Substitutions in a minibinder against a Caballeronia DUF1488 family protein

The target is a DUF1488 family protein from Caballeronia.

Target sequence: MRLATYRLLTPASFDFSYATSPTLPIKVPVPEPQISADKSNLTFILPRRGEPVTCIVSRAALEAYFWLAPNADDARTLTVFRNGFGRILAVAERKLLAHPSTHLELSAPDFAKS

Starting minibinder sequence: SKAEREFEEMARKARKADKKEQVKIIKKFVAKLQDNLEEKEFQRMLRLTLRLAKKLGLDKLIEDYAEAVNGNPDHYKIAKEVLAEPN

A model of the two together, with the target as the first chain:
């Protein structure tokens, strides 16, 4: 992903919120995810130089490791995702390094531990 | 306020519970706070709730919370500040 083009097009205040997160391993903007029709998962796209990676994170993982209330609505689910994206991205990148793919599923076991 | 009364009731339950149950009680309460409060009031009640966790010896829970919200500078900062406080 090329952050240079993004910086040229955005106001400094927007660059601040995206570029200053100390928890993101690279300067990756938080994607706009989609919640599935049955609410069981949330899908987002990780841009890549080649083909983008379609990522699916389970609601169960968000409840277990990201403090999402079981009955939380969509707005709350999106907020929880954004708040935790640094960790979600780190786990996704680790899994992709081990098993390169254009499709990635993140479930509760992927966030267990360390 | 209603949030403060609910906090006191939750705190009373947590003090009587073992560590495993304390974790469950506090996690559920934080999620409830976030669902029901505007951001400024949430931050105030979050700090109060995490301070309770600190006094109960639940530092690991606070660390887990900080990691879960590391994309929110304000919530992350609150968690790290509470961890740094003396017991």
């Amino acid at each position: 992903m090329r952050l240079a083009t993004y910086r040229l097009l955005t106001p400094a205040s927007f660059d601040f919120s995206y570029a200053t997160s100390p928890t993101l391993p690279i300067k990756v903007p938080v994607p706009e995810p989609q919640i599935s029709a049955d609410k069981s998962n949330l899908t987002f796209i990780l841009p890549r130089r080649g083909e983008p990676v379609t990522c699916i994170v389970s609601r169960a993982a968000l409840e277990a490791y990201f403090w999402l209330a079981p009955n939380a609505d969509d707005a709350r689910t999106l907020t929880v995702f954004r708040n935790g994206f640094g960790r979600i991205l780190a786990v996704a990148e680790r899994k992709l390094l081990a098993h390169p793919s254009t499709h990635l599923e993140l479930s509760a076991p992927d966030f267990a531990k360390s | 306020s209603k949030a403060e009364r609910e906090f006191e009731e939750m705190a009373r339950k947590a003090r009587k519970a073992d560590k495993k149950e304390q974790v469950k009680i506090i996690k559920k309460f934080v999620a409830k706070l976030q669902d029901n409060l505007e951001e400024k009031e949430f931050q105030r009640m979050l700090r109060l709730t995490l301070r309770l966790a600190k006094k109960l010896g639940l530092d690991k829970l606070i660390e887990d919370y900080a990691e879960a919200v590391n994309g929110n500078p304000d919530h992350y900062k609150i968690a790290k500040e509470v961890l740094a406080e003396p017991n």

Every structure and every gain, loss or lack of change described here is computed rather than measured.

1. The first variant changes E to I at position 67, in binder helix 4, where the glutamate only grazes target R87. Predicted binding is greatly reduced, and the starting sequence remains the working design. No reliable complex is obtained. Removing a negative charge near an arginine may be unfavorable, although so light a contact hardly explains the size of the loss.

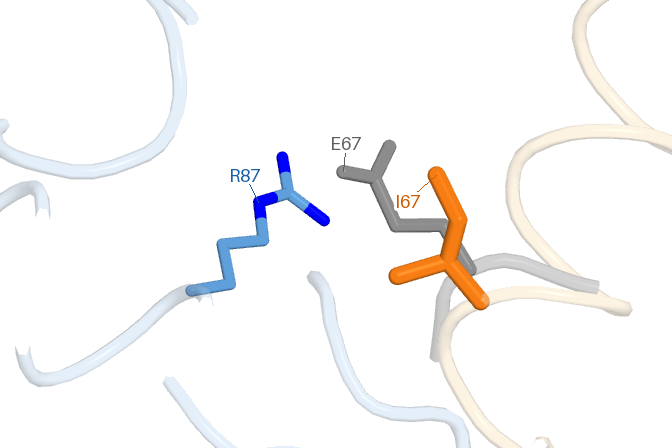
E to I at binder position 67 near target R87, with the old side chain in gray, the new one in orange and target residues in blue. These views use one predicted model apiece and draw its polar contacts as dashes; the text follows the consensus of the predictions, so the two can differ.

2. Binder Y65, also in helix 4, rests against target W67 and is changed to M. The variant is predicted to bind far more weakly and is dropped. Its placement on the target is uncertain. Methionine is hydrophobic but flexible, and probably cannot replace the flat surface that tyrosine offers the tryptophan.

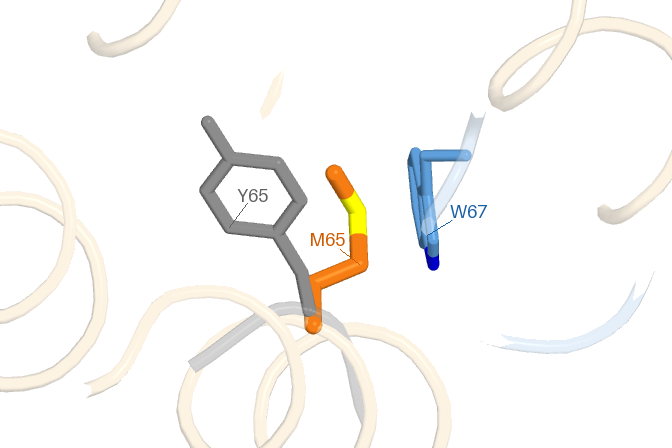
Y to M at binder position 65 beside target W67, with the variant superimposed on the earlier pose.

3. In helix 2, A to Q at position 31 replaces a small residue that touches target A69. Predicted binding is improved, and this variant becomes the working design. Q31 keeps the contact with A69, lies against target W67 and hydrogen bonds to that residue's backbone. The longer side chain seems to reach surface and a polar partner that alanine cannot.

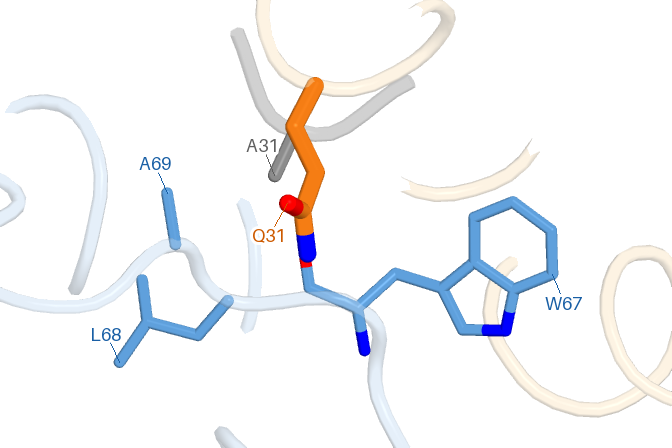
A to Q at binder position 31, with target W67, L68 and A69.

4. The next substitution is Y to V at position 76, in helix 5, where the tyrosine contacts target P22. The modelled interaction gets much weaker, so Y76 is kept. Valine makes no consistent contact, and the binder settles in a different position. Binder K24 and K28 now meet target P70, and binder K27 hydrogen bonds to the backbone of target E63, but binder Q31 loses its hydrogen bond and binder Q34 lets go of target R76. The ring against proline may help hold the binder's orientation.

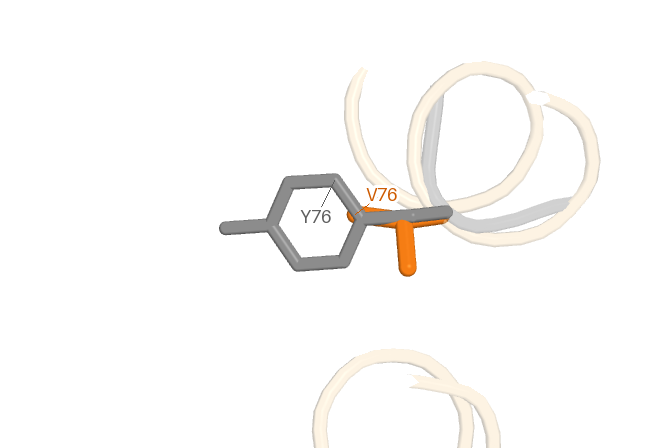
Y to V at binder position 76, with the old binder superimposed on the new pose and no target residue near enough to draw.

5. Y to L at position 65 alters the helix 4 residue that lies against target W67. This is expected to reduce affinity sharply and is not retained. The model cannot place the variant with confidence. Like methionine, leucine supplies hydrophobic bulk without a ring or hydroxyl, suggesting that hydrophobicity alone is insufficient here.

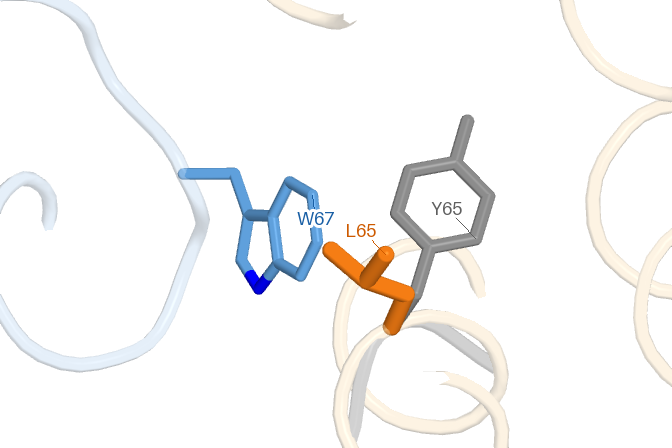
Y to L at binder position 65 next to target W67, with the variant overlaid on the earlier pose.

6. Two substitutions fall in the loop after helix 4: N to Q at position 70 and G to Y at position 71. Both original residues hydrogen bond through their backbones to the backbone of target N83, and N70 also touches target G86. Predicted binding is heavily reduced, and the pair is discarded. No dependable binding mode emerges. Glycine permits backbone angles that tyrosine disfavors, so the loop may lose its shape, but either substitution could be responsible.

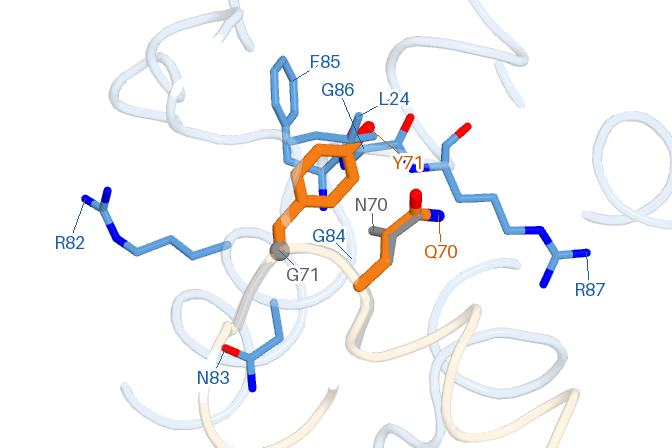
N to Q at binder position 70 and G to Y at 71, overlaid on the earlier pose, with target L24 and R82 through R87.

7. Binder Q31, which contacts target W67 and A69 and hydrogen bonds to the W67 backbone, is changed to D. The variant is predicted to bind much more weakly, and Q31 stays. There is no trustworthy complex to inspect. Aspartate is shorter, cannot normally donate a side-chain hydrogen bond, and would bring a charge against a largely nonpolar patch, any of which could contribute.

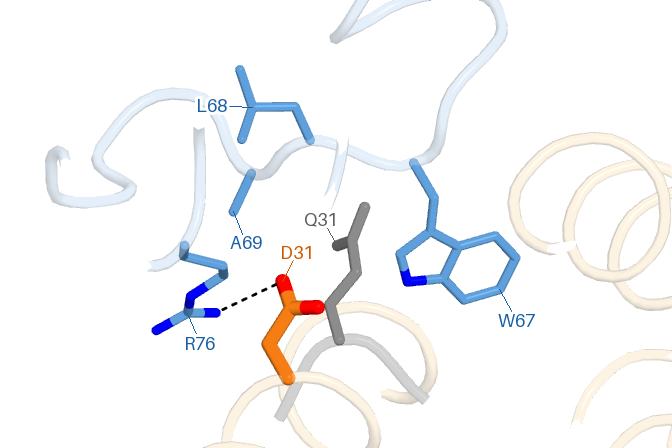
Q to D at binder position 31, with target W67, L68, A69 and R76.

8. A to V at position 68 enlarges a helix 4 residue that sits against target F66. The modelled interaction weakens considerably, and the alanine is kept. V68 still meets F66 and gains a main-chain hydrogen bond with the backbone of target G84, while binder V69 loses contact with target N83. The branched side chain may disturb a close fit at the end of the helix.

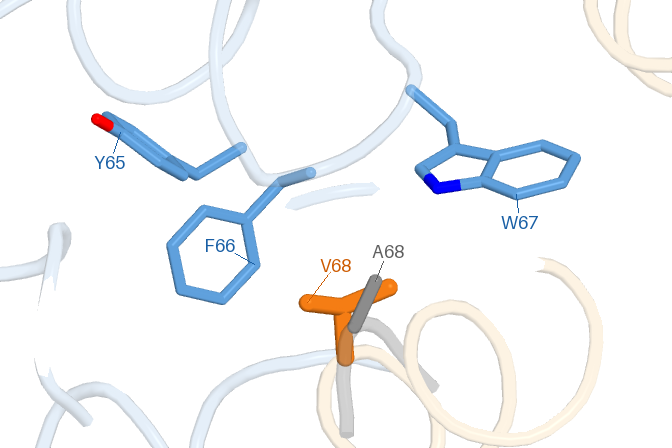
A to V at binder position 68, with target Y65, F66 and W67.

9. This variant combines A to M at position 68 with N to R at position 72. The alanine contacts target F66, and the loop asparagine touches and hydrogen bonds to target N83. Together they are expected to reduce affinity greatly, and neither is adopted. M68 reaches target F66 and W67, and R72 preserves the N83 interactions, but the binder moves. Its Q34 trades target R76 for T79 and N83, and its Q31 leaves target A69. Crowding at position 68 is plausible, though the two effects cannot be separated.

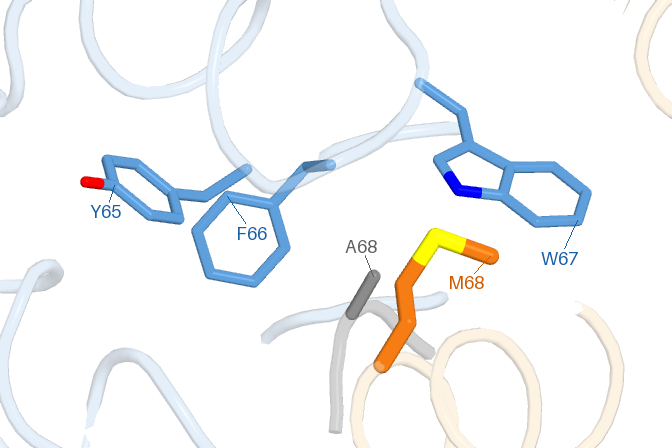
A to M at binder position 68, with target Y65, F66 and W67.

10. Y to D at position 65 puts an acid in place of the ring that adjoins target W67. Predicted binding falls steeply, leaving the working design as it is. No convincing docked arrangement results. Aspartate would cover little of the tryptophan, and a charge in such a site is likely costly to strip of water.

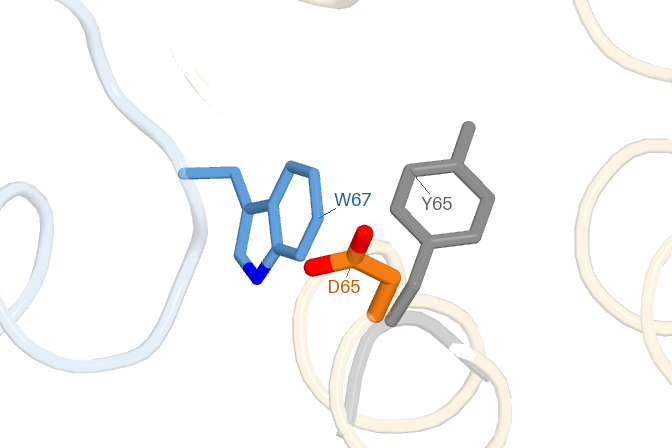
Y to D at binder position 65 beside target W67, with the variant placed on the earlier pose.

11. E to D at position 67 is paired with P to G at position 73. The glutamate brushes target R87, while the proline, in helix 5, has no persistent contact with the target. The variant is predicted to bind far more weakly and is set aside. D67 lies against R87, and G73 likewise makes no lasting contact. The binder is displaced, separating its Q34 from target R76 and its V69 from target N83. The shorter acid or a more flexible backbone could be the cause.

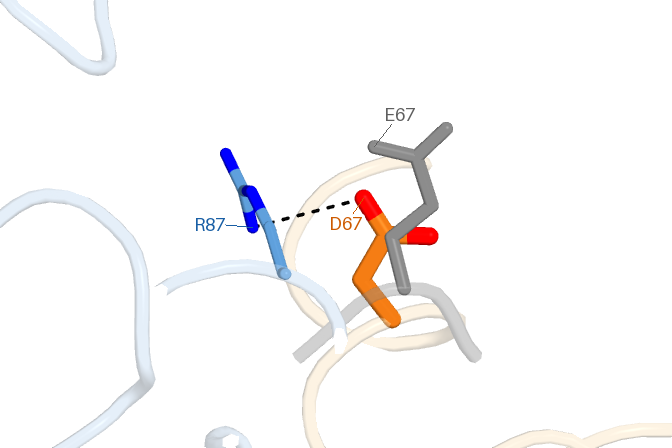
E to D at binder position 67, with target R87.

12. Helix 4 receives L to R at position 61 and V to T at position 69. The leucine contacts target W67, and the valine contacts target N83. The modelled interaction becomes much weaker, and both original residues stay. The binder's position is no longer well defined. Each substitution makes a hydrophobic contact residue more polar, which may explain the loss without showing which matters more.

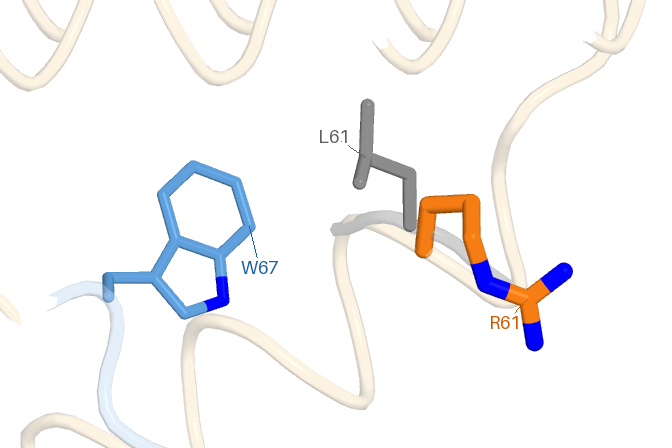
L to R at binder position 61 near target W67, with the variant superimposed on the earlier pose.

13. N to A at position 72 trims the loop residue that touches and hydrogen bonds to target N83. Predicted binding is reduced, so N72 is retained. Alanine still touches N83 but lacks the hydrogen bond, and binder V69 also loses its contact there. The amide probably helps seat the loop against the target.

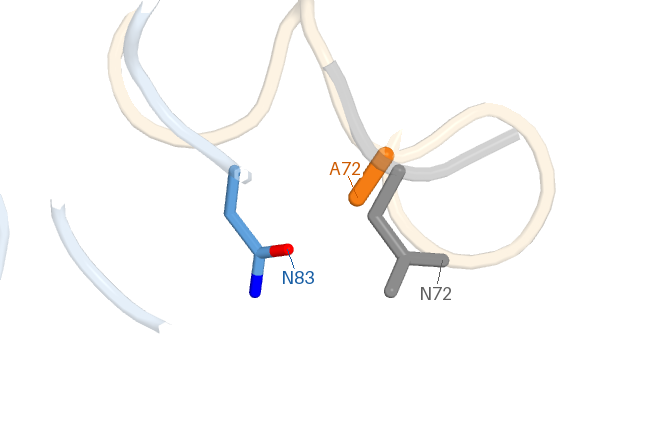
N to A at binder position 72, with target N83.

14. Loop residue N70 pairs with target N83 backbone to backbone and touches target G86; here it becomes D. The substitution is expected to enhance affinity and is carried into the working design. D70 keeps both interactions, adds contact with target R87 and hydrogen bonds to the backbones of G86 and R87. Binder E67 also gains a salt bridge to target K113. These target residues begin a helical stretch, where free backbone NH groups would suit a carboxylate, and the nearby positive charge may help.

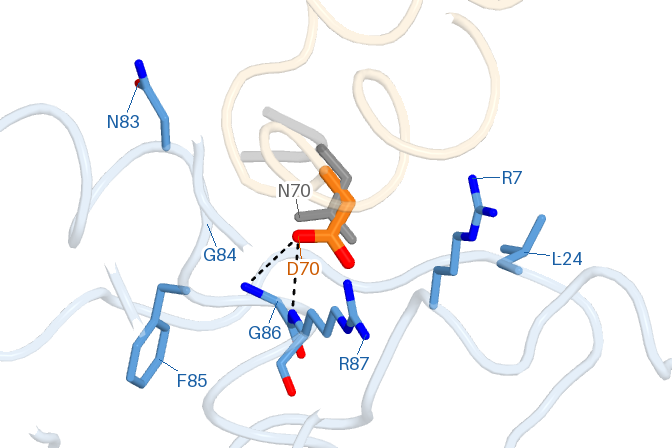
N to D at binder position 70, with target R7, L24 and N83 through R87.

15. Y to I at position 65 exchanges the ring beside target W67 for a branched aliphatic group. The variant is predicted to bind much more weakly and is not kept. It cannot be docked with any certainty. Isoleucine thus behaves like methionine, leucine and aspartate, consistent with a need for tyrosine's broad aromatic face, whether at the interface or within the binder's own fold.

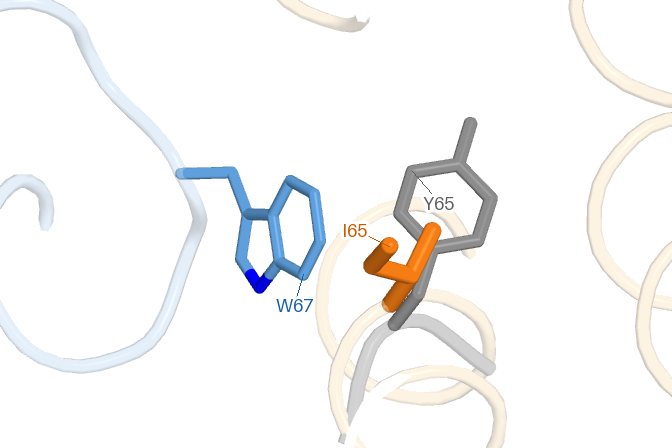
Y to I at binder position 65 next to target W67, with the variant overlaid on the earlier pose.

16. D to Q at position 35, in helix 2, accompanies H to L at position 75, in helix 5. The aspartate forms a salt bridge with target R76, and the histidine makes only marginal contact with target N83. The modelled interaction gets stronger, and both substitutions join the working design. Q35 hydrogen bonds to R76 through its own backbone, L75 remains marginal to N83, and binder Q34 no longer lies against R76, though it keeps its hydrogen bond. These contacts do not explain the gain, and neither substitution can be credited alone.

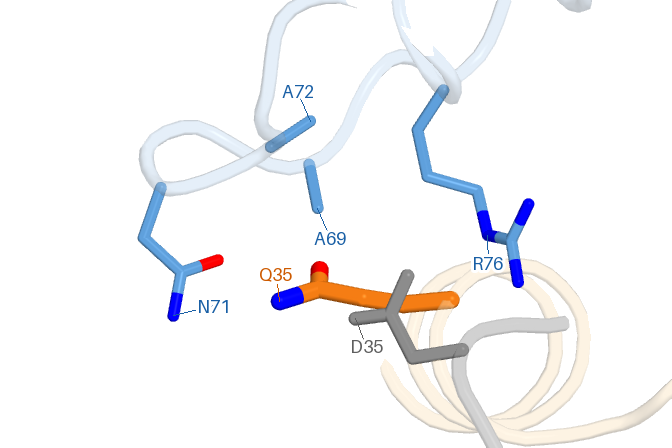
D to Q at binder position 35, with target A69, N71, A72 and R76.

17. K to R at position 27 changes a helix 2 residue that lies along target W67 and hydrogen bonds to the backbone of target A64. Predicted binding is essentially unchanged, and the working design keeps K27. Arginine maintains the W67 contact without the hydrogen bond. A long side chain against the tryptophan may therefore matter more than that bond.

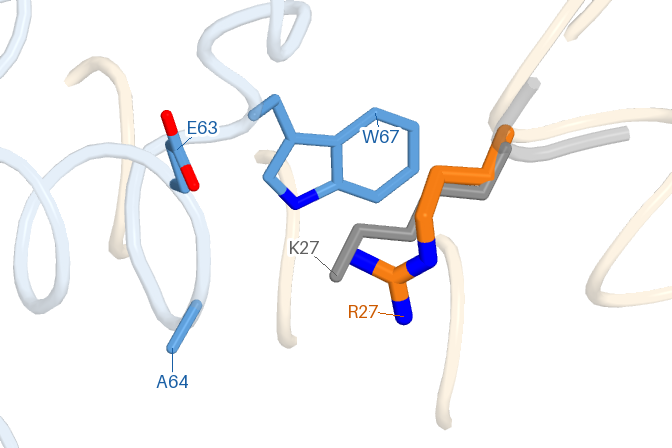
K to R at binder position 27, with target E63, A64 and W67.

18. Binder A68, in contact with target F66, is changed to L. This is expected to reduce affinity severely, and alanine stays. Leucine touches both F66 and W67 of the target, so the loss comes despite added contact. Together with the valine and methionine variants, this suggests that the site comfortably holds only a small side chain.

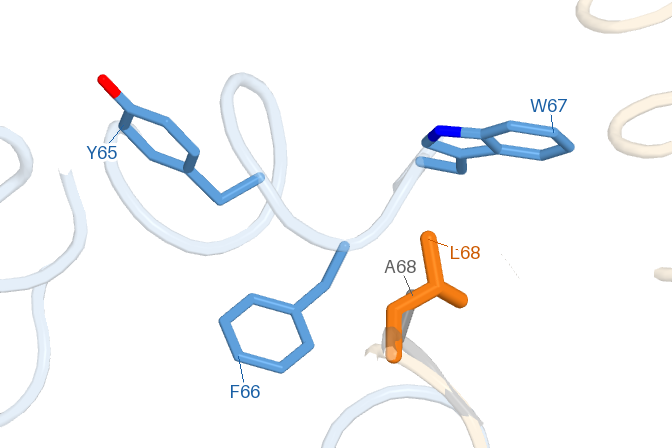
A to L at binder position 68, with target Y65, F66 and W67.

19. E to M at position 67 is combined with N to D at position 72. In the current working design the glutamate forms a salt bridge with target R87, and the asparagine touches and hydrogen bonds to target N83. Predicted binding is strongly reduced, and neither substitution is kept. M67 and D72 still touch their partners, but the salt bridge and hydrogen bond are gone. At target R76, binder Q34 regains side contact while binder Q35 loses its hydrogen bond. Both missing polar interactions at the substituted positions may contribute, as earlier single substitutions at each also lower predicted binding.

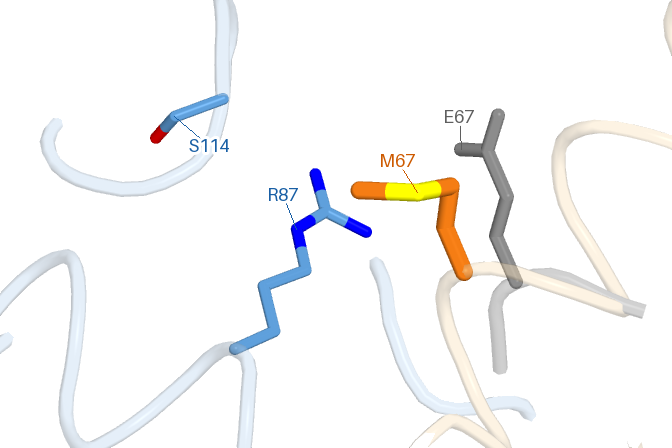
E to M at binder position 67, with target R87 and S114.

The best design overall is variant 16, which carries A to Q at position 31, D to Q at 35, N to D at 70 and H to L at 75. It is predicted to bind far more tightly than the starting design, with a confidently modelled interface.

Final minibinder sequence: SKAEREFEEMARKARKADKKEQVKIIKKFVQKLQQNLEEKEFQRMLRLTLRLAKKLGLDKLIEDYAEAVDGNPDLYKIAKEVLAEPN

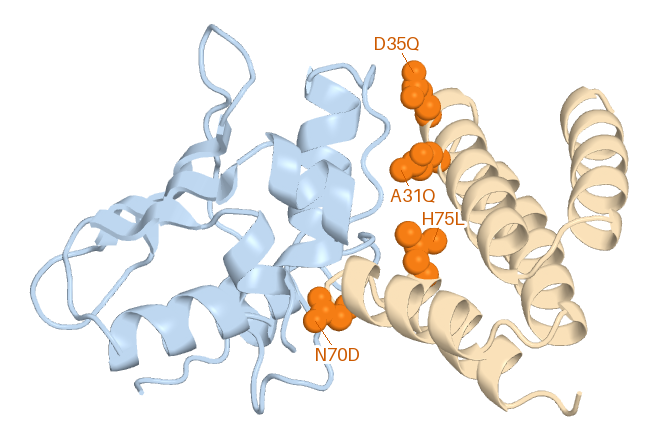
The final complex, with the target in pale blue, the binder in pale orange and side chains that differ from the start as orange spheres.

The predictions favor a binder that surrounds target W67, here with K27, V30, Q31, L61 and Y65. Tyrosine is preferred at position 65 over every aliphatic or acidic replacement tried. Position 31 favors glutamine, which contacts target W67 and A69, although its hydrogen bond is absent from the final model. Position 27 accepts lysine or arginine. Against target F66, position 68 favors alanine over larger residues.

At target N83 through R87, the predictions favor aspartate at binder position 70 to accept backbone hydrogen bonds, asparagine at 72 to bond with N83, and glutamate at 67 to pair with R87. Binder V69 and G71 are best left in place, though they are changed only in paired variants. On the flanks, tyrosine at binder position 76 covers target P22, and the backbones of binder Q34 and Q35 engage target R76, where a salt bridge appears dispensable. The changes to avoid, by these predictions, are removing either tyrosine ring, adding bulk at 68, placing aspartate at 31 or 65, and giving up the polar side chains at 67 and 72.